User: The target is the DNA starvation/stationary phase protection protein from a Chloroflexota bacterium.

Target sequence: MTADARAKVASALQKSLVHVLDLSLQAKQAHWNIYGPNFRSLHLQLDEVVNDARAYADLLAERMLALGVPAAAQAGDIARDSDLPPLPDGELRDEEVVRLMIERLSQAAAVARRAMDEVEDDLASQDILIDVVKGLEKHLWMFQAQQQR

Starting binder sequence: PSEQSYRDLDAFFRELTRRARSTGDYPAIAAYTAEFFREHPEALEDPEYRAAFQAQLDELMSEVYRRER

Co-folded model of the target and the binder:
Amino acid sequence: MTADARAKVASALQKSLVHVLDLSLQAKQAHWNIYGPNFRSLHLQLDEVVNDARAYADLLAERMLALGVPAAAQAGDIARDSDLPPLPDGELRDEEVVRLMIERLSQAAAVARRAMDEVEDDLASQDILIDVVKGLEKHLWMFQAQQQR
Amino acid sequence: PSEQSYRDLDAFFRELTRRARSTGDYPAIAAYTAEFFREHPEALEDPEYRAAFQAQLDELMSEVYRRER
Repeated sequence: MTADARAKVASALQKSLVHVLDLSLQAKQAHWNIYGPNFRSLHLQLDEVVNDARAYADLLAERMLALGVPAAAQAGDIARDSDLPPLPDGELRDEEVVRLMIERLSQAAAVARRAMDEVEDDLASQDILIDVVKGLEKHLWMFQAQQQR
Repeated sequence: PSEQSYRDLDAFFRELTRRARSTGDYPAIAAYTAEFFREHPEALEDPEYRAAFQAQLDELMSEVYRRER
């Protein structure tokens, strides 16, 4: 793999990395601030999003290091490079949390799907991104089902 | 959760596997799953039952993504 190919693949991985890290931060904040009749189930689901998003970040960052490119994941990097809208301030009603998470999971999954296409010549990176997309869309489906129940 | 509740989980995923052919089936899948959650809130709230649900869901998602690529 050429230096140009490594840089392109790493750039795609870095983009997904900052989005899953932002997702983990937002899911945790929603987990703390959620209230309403569906608190118990959503409280659990939000923490699972946090844990899974952190696992995705590990996969993405470790692949970047395998390509010889350091990961950039400090708070400033996330704030600059994530396109996820910030959560509203304060306590969040359970129905609003569901809507907010559907939007953010959908956006993070779209970023990872675009990255899949950008790294298609690197099967190891593509395989990681397929796993990330699969996990994000699983959570998206869970929130969509909870919205409709 | 009762033994019947776990049998209902197995039946749910057998039917869901029949319905979930591609990501284009997601709206019907979500509606069907919402119905299951109304009948089995333990799938959302009980840690042990929830883990069993998630394990079967992970297998289904792997199959759906394999079919797409």

Expert: All the structures and binding effects discussed here come from computational prediction, not from laboratory measurement.

User: Does L57I/Y65F/E68Q strengthen the binder's hold on the target?

Expert: No, predicted binding gets weaker, so the starting design stays. I57 keeps the leucine's contacts with the target's K138, W141 and M142, and residue 68 still only grazes the target's R113. Y65 lay against the target's V133 and K134 and hydrogen-bonded to E137, whereas F65, lacking the hydroxyl, just brushes K134. That loss is a plausible cause, though the three replacements are not separated.

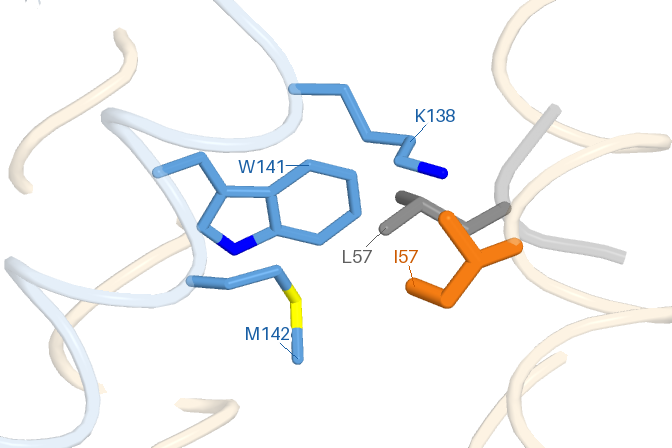
L57I beside the target's K138, W141 and M142, with the old side chain gray, the new one orange and target residues blue. In every panel, a dashed line is a polar contact in that particular model; the discussion ignores those that don't recur across predictions.

User: Is it true that L57Y/M61R/E68Q would leave binding unaffected?

Expert: No, predicted binding would drop sharply, and the variant is dropped. It has no reliably modelled position on the target, so its contacts cannot be read. The binder's L57 and M61, in helix 4, lay along the target surface around K138. A bulky ring and a positive charge may suit this lysine-bearing stretch poorly, but neither can be singled out.

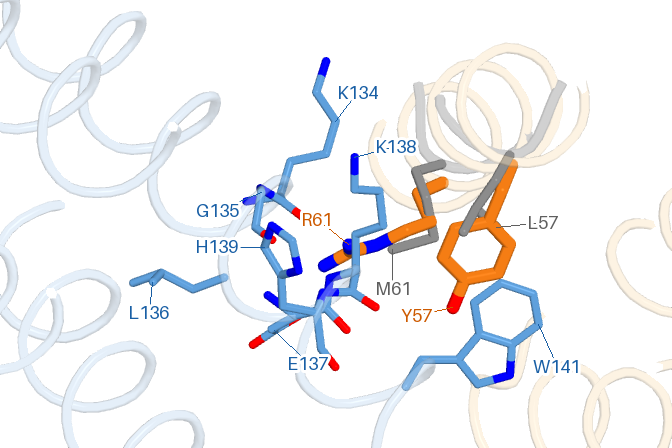
M61R and L57Y laid onto the earlier design's pose, near the target's K134, E137, K138 and W141.

User: True or false: I29A/E59A/E68Y makes this a weaker binder.

Expert: False, it is predicted to bind more strongly and becomes the best design so far. Where E68 only grazed the target's R113, Y68 hydrogen-bonds to it and rests against M116 and I130. The binder's R69 also gains a hydrogen bond to the backbone of the target's D127. A29 still touches the target's W141, and residue 59 stays off the interface. The tyrosine is the likeliest contributor, but all three replacements go forward together.

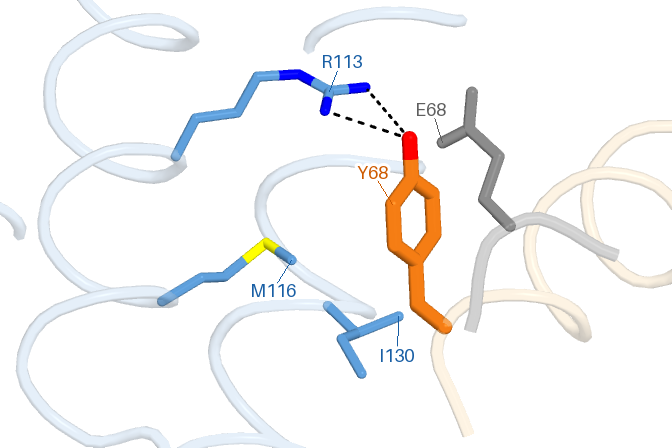
E68Y with the target's R113, M116 and I130, the old binder laid onto the new pose.

User: Quick sanity check on Y32F: gain, loss, or wash?

Expert: A predicted wash, so Y32 stays. Neither ring at this helix 2 position makes lasting contact with the target, so removing the hydroxyl costs no interface bond.

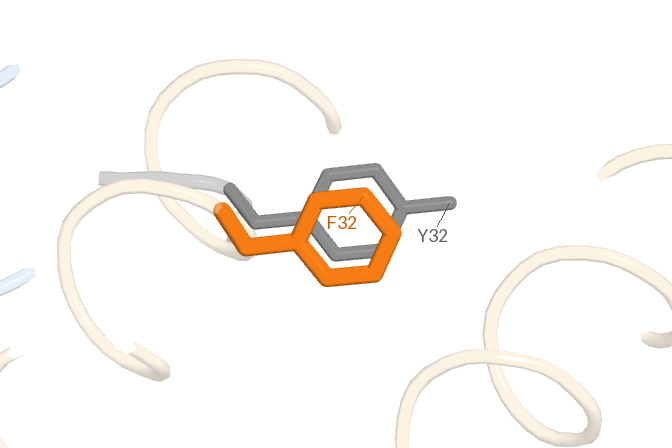
Y32F, with no target residue close enough to be drawn.

User: Does G24E strengthen binding?

Expert: Yes, it strengthens predicted binding, and this is now the best design so far. Neither residue engages the target, so direct contacts don't explain the gain. Elsewhere, the binder's T33 meets the target's W141 and its R50 gains contacts with the target's L44 and Q45, while the binder's A30, A31 and L60 lose contacts. Replacing a flexible glycine may steady helix 2, though that is only an inference.

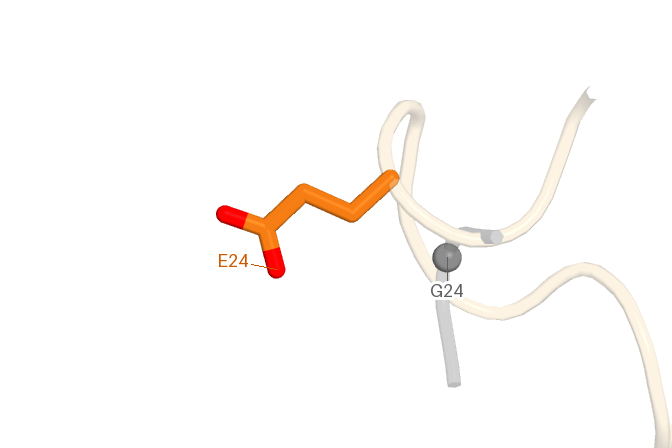
G24E, the old binder laid onto the new pose, with no target residue close enough to be drawn.

User: With E24 in place, is it true that Y32F would leave binding unaffected?

Expert: Yes, essentially unaffected in the prediction, and Y32 again stays. Position 32 remains off the interface. The binder's L60 picks up contact with the target's W141, to no evident benefit.

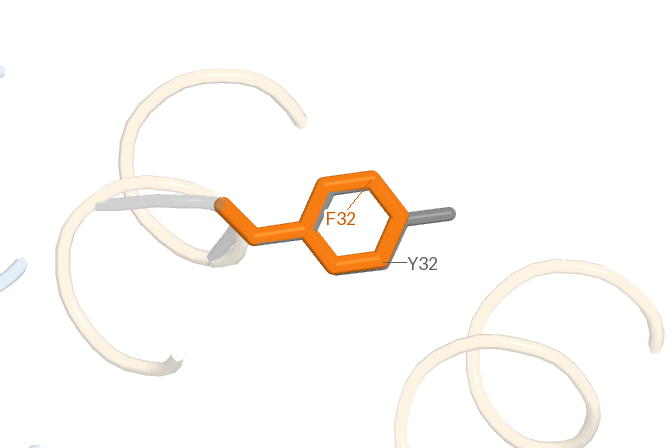
Y32F, again with no target residue near enough to show.

User: True or false: R38F/E45K/L60F makes the binder weaker.

Expert: True, it is predicted to become far weaker and is discarded. The binder's R38 hydrogen-bonded to the backbone of the target's Q148 and lay against R149, while F38 does neither. The binder's A34 and L44 lose R149 too. K45 gives up the glutamate's faint contact with the target's R40, and F60 leans more fully on the target's W141. A looser hold on the target's C-terminal end may contribute, but the blame cannot be divided.

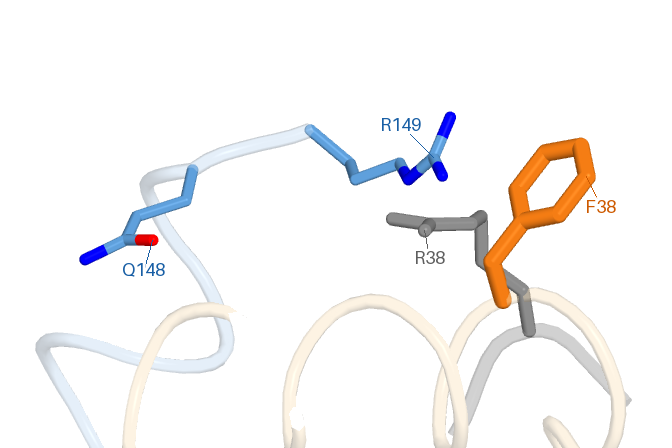
R38F beside the target's Q148 and R149.

User: M61W: gain, loss, or wash?

Expert: A predicted loss, so M61 stays. Tryptophan touches the same target residues, K134, E137, K138 and W141, and adds a hydrogen bond to the K134 backbone. However, the binder's T33 loses its hydrogen bond to W141, and its Y65 leaves the target's I130. A flexible methionine may fit here without disturbing its neighbors as a large, rigid ring does.

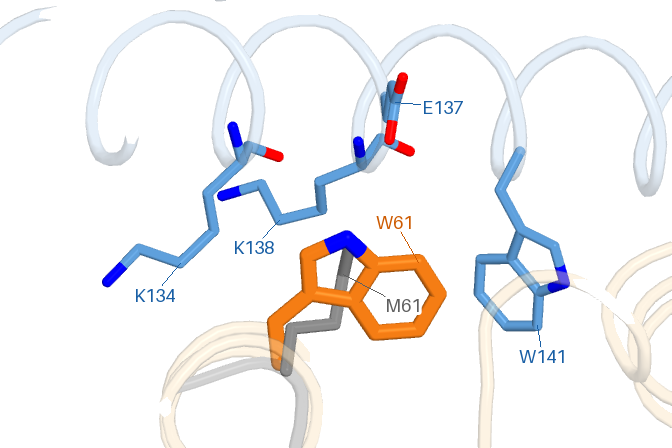
M61W among the target's K134, E137, K138 and W141.

User: Does Y26K/A30M/R50N improve binding?

Expert: No, predicted binding stays about the same, and none of these is kept. K26 still touches the target's W141, and M30 settles against W141, Q144 and A145, which alanine only skimmed. N50 gives up the arginine's salt bridge to the target's E48 and hydrogen bond to Q45. Gains and losses may cancel, or each may be small.

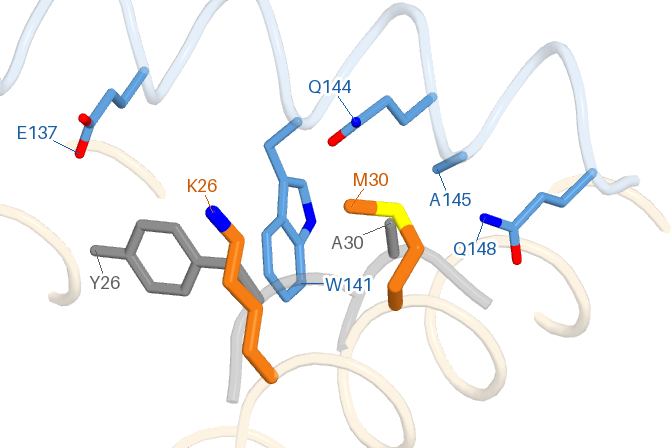
A30M and Y26K near the target's E137, W141, Q144, A145 and Q148.

User: Is it true that A34D/F37W/L57V would make no difference?

Expert: No, predicted binding would fall steeply, so the variant is set aside. The binder's A34 sat against the target's A145, Q148 and R149, but D34 keeps only Q148. W37 retains the target's M142, A145 and Q146, and V57 retains K138, W141 and M142. Both aspartate and valine are relatively poor helix formers, and tryptophan adds bulk, so fit may suffer even where the partners are unchanged. No single replacement is isolated.

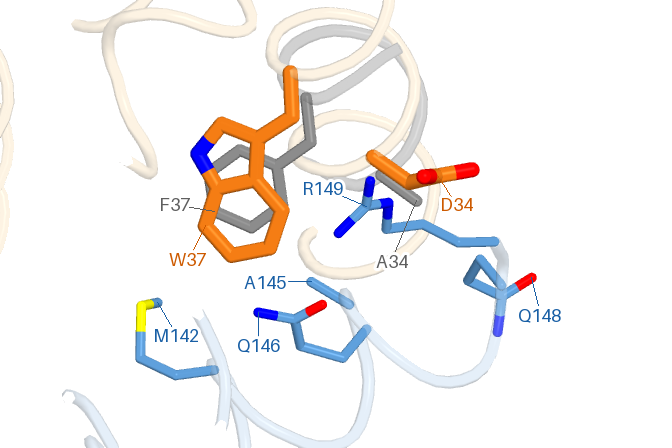
F37W and A34D beside the target's M142, A145, Q146, Q148 and R149.

User: True or false: A34K weakens the binder.

Expert: False; its predicted binding barely shifts, and A34 stays. K34 keeps the target's A145 and trades Q148 and R149 for a hydrogen bond to the Q147 backbone. The binder's R38 also loses its hold on Q148 and R149, which suggests those contacts are not indispensable.

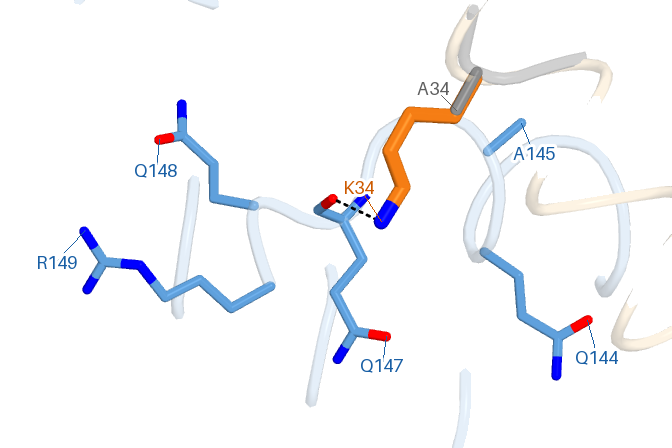
A34K near the target's Q144, A145, Q147, Q148 and R149.

User: Quick check on Q56N: gain, loss, or wash?

Expert: A wash in the prediction, so Q56 stays. Neither amide at this helix 4 position holds on to the target. Farther along, the binder's Y68 gains contact with the target's M116 while its R69 loses contact with D127.

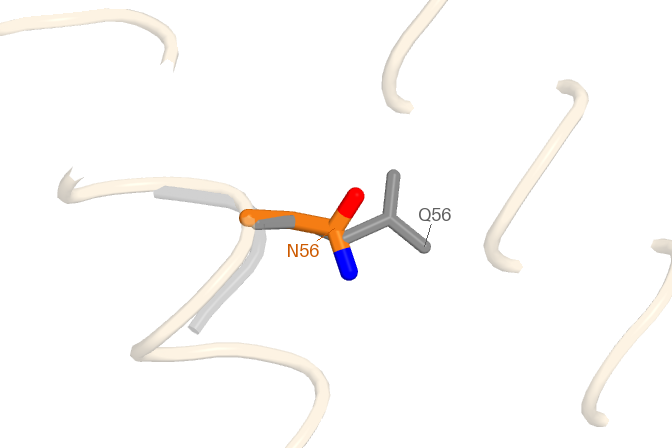
Q56N, with no target residue within drawing range.

User: Does Y26R strengthen binding?

Expert: No, predicted binding is about level, and Y26 stays. Arginine keeps the tyrosine's contact with the target's W141 and adds a salt bridge to E137, while the binder's T33 and Y65 lose contact with W141 and I130, respectively. A new charge pair need not pay off, perhaps because both partners must give up water to form it.

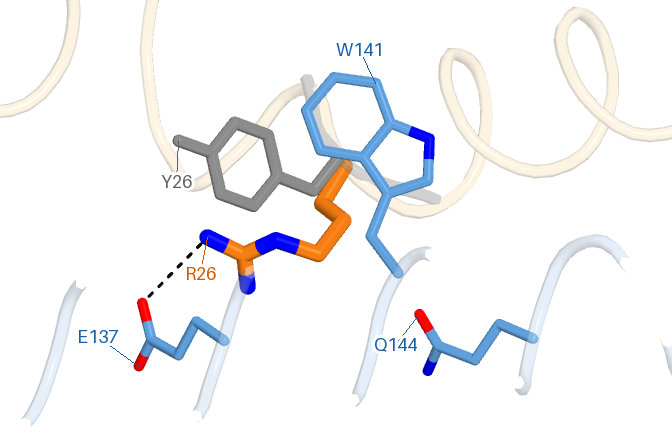
Y26R beside the target's E137, W141 and Q144.

User: Is it true that F53Y would leave binding unchanged?

Expert: No, predicted binding would drop, so F53 stays. Both rings rest against the target's M142, but the added hydroxyl finds no hydrogen-bond partner on the target. The binder's R50 also loses its hydrogen bond to the target's Q45. This spot by the methionine appears to prefer a wholly nonpolar ring.

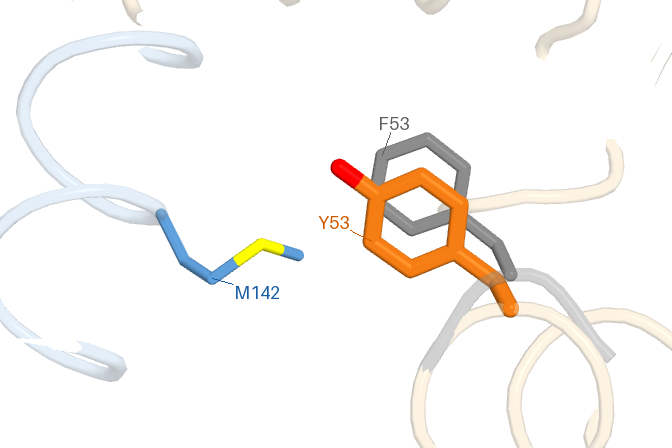
F53Y against the target's M142.

User: True or false: A34V/R50H/L60Y makes the binder weaker.

Expert: True, much weaker by prediction, and it is not carried forward. V34 keeps only the target's A145, losing Q148 and R149. H50 hydrogen-bonds to the target's E48 but lacks the arginine's salt bridge and its reach to L44 and Q45. Y60 presses on the target's W141, while the binder's M61 loses it. Crowding there is possible, since F60 also appeared in a much weaker variant, but neither ring is tested alone.

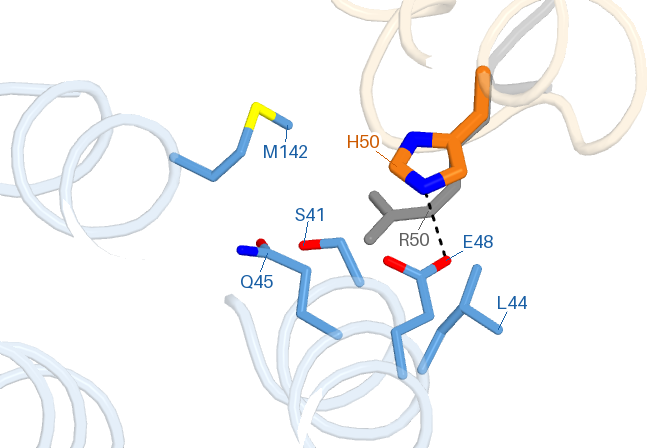
R50H near the target's S41, L44, Q45, E48 and M142.

User: And A31M: gain, loss, or wash?

Expert: A computed wash, so A31 stays. The alanine only brushed the target's Q148, and methionine finds no lasting partner. Extra nonpolar length seems to offer little at this edge of helix 2.

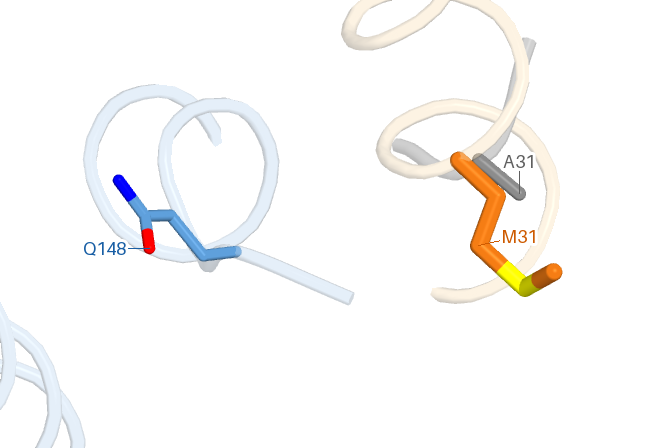
A31M near the target's Q148.

User: Does A34E tighten binding?

Expert: No, predicted binding hardly moves, and A34 is retained. E34 touches the target's A145 and Q148 but loses R149 instead of forming a salt bridge with it. The binder's R38 again lets go of Q148 and R149. With lysine also neutral, position 34 shows no clear charge preference.

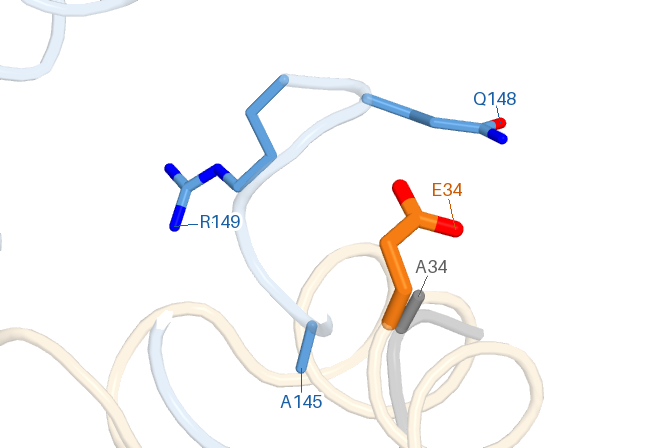
A34E beside the target's A145, Q148 and R149.

User: Is it true that Y26F would leave binding unaffected?

Expert: No, predicted binding would rise, making this the best design so far. F26 keeps the target's W141 and also lies against E137. The binder's A30 and L60 close in on W141, and its Y65 gains a hydrogen bond to the target's R113. Since arginine brought no gain here, a plain nonpolar ring may be what best completes the cluster around the tryptophan.

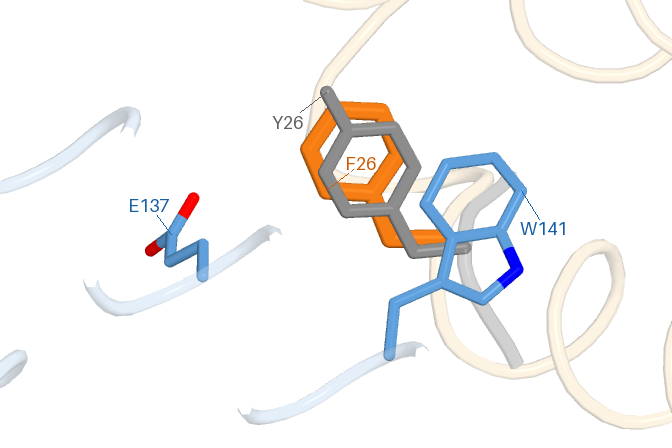
Y26F against the target's E137 and W141.

User: True or false: L44F in the binder weakens binding.

Expert: False; predicted binding is about the same, so the leucine stays. In helix 3, F44 keeps the target's Q146 and R149 and adds S41. Meanwhile, the binder's F37 loses the target's Q146 and its R50 loses the hydrogen bond to Q45, which may offset the added contact.

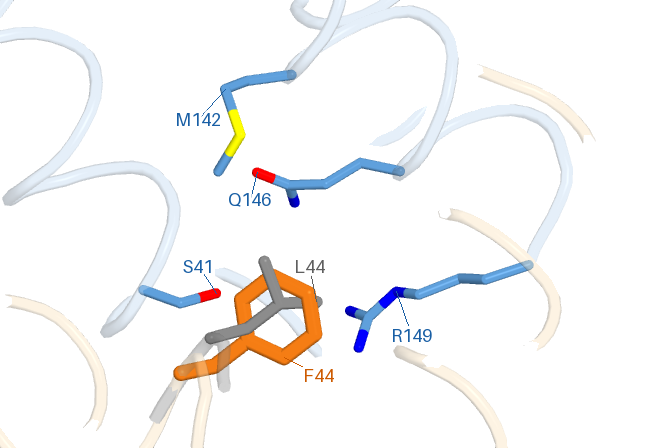
The binder's L44F among the target's S41, M142, Q146 and R149.

User: Which design is best overall, and what does this target want from a binder?

Expert: The best carries G24E/Y26F/I29A/E59A/E68Y. It is predicted to bind far better than the starting design, with a confidently modelled interface.

Final binder sequence: PSEQSYRDLDAFFRELTRRARSTEDFPAAAAYTAEFFREHPEALEDPEYRAAFQAQLDALMSEVYRRYR

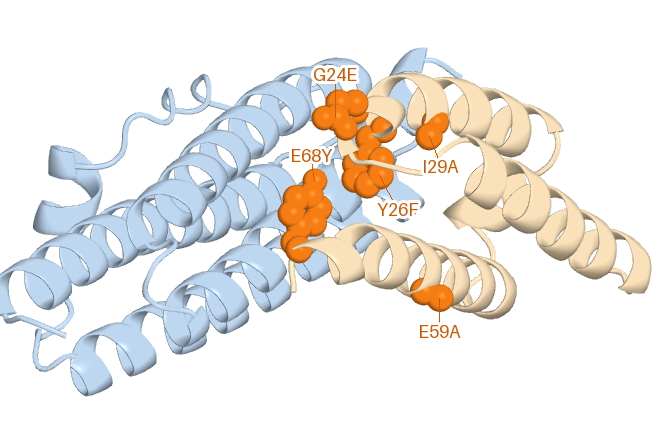
The whole final complex, with the target pale blue, the binder pale orange and the side chains that differ from the start as orange spheres.

The predictions favor a largely nonpolar face around the target's W141, M142 and A145. The binder's L16, F26, A29, A30, T33, L57, L60 and M61 surround W141, while F37 and F53 cover M142. The clearest preferences are phenylalanine over tyrosine at 26 and 53, and methionine over tryptophan at 61.

Polar side chains border that face. The binder's Q54 and D58 engage the target's K138, S62 bonds to K134, and R69 pairs with D127 and D131. Tyrosines look useful at 65, bonding to the target's R113 and E137, and at 68, against I130, though neither is tested alone. The binder's R38 reaches the target's Q148 and its R50 reaches Q45 and E48, but some variants lose these bonds at little predicted cost. Away from the interface, glutamate is favored over glycine at binder position 24.

The predictions argue against a hydroxyl at 53 or a bulky ring at 61. They also suggest caution about replacing L57 or enlarging L60, although that evidence comes only from combined replacements. The single replacements tried at 31, 32, 34, 44 and 56 offer no predicted gain, and an added salt bridge or hydrogen bond is not enough by itself to improve predicted binding.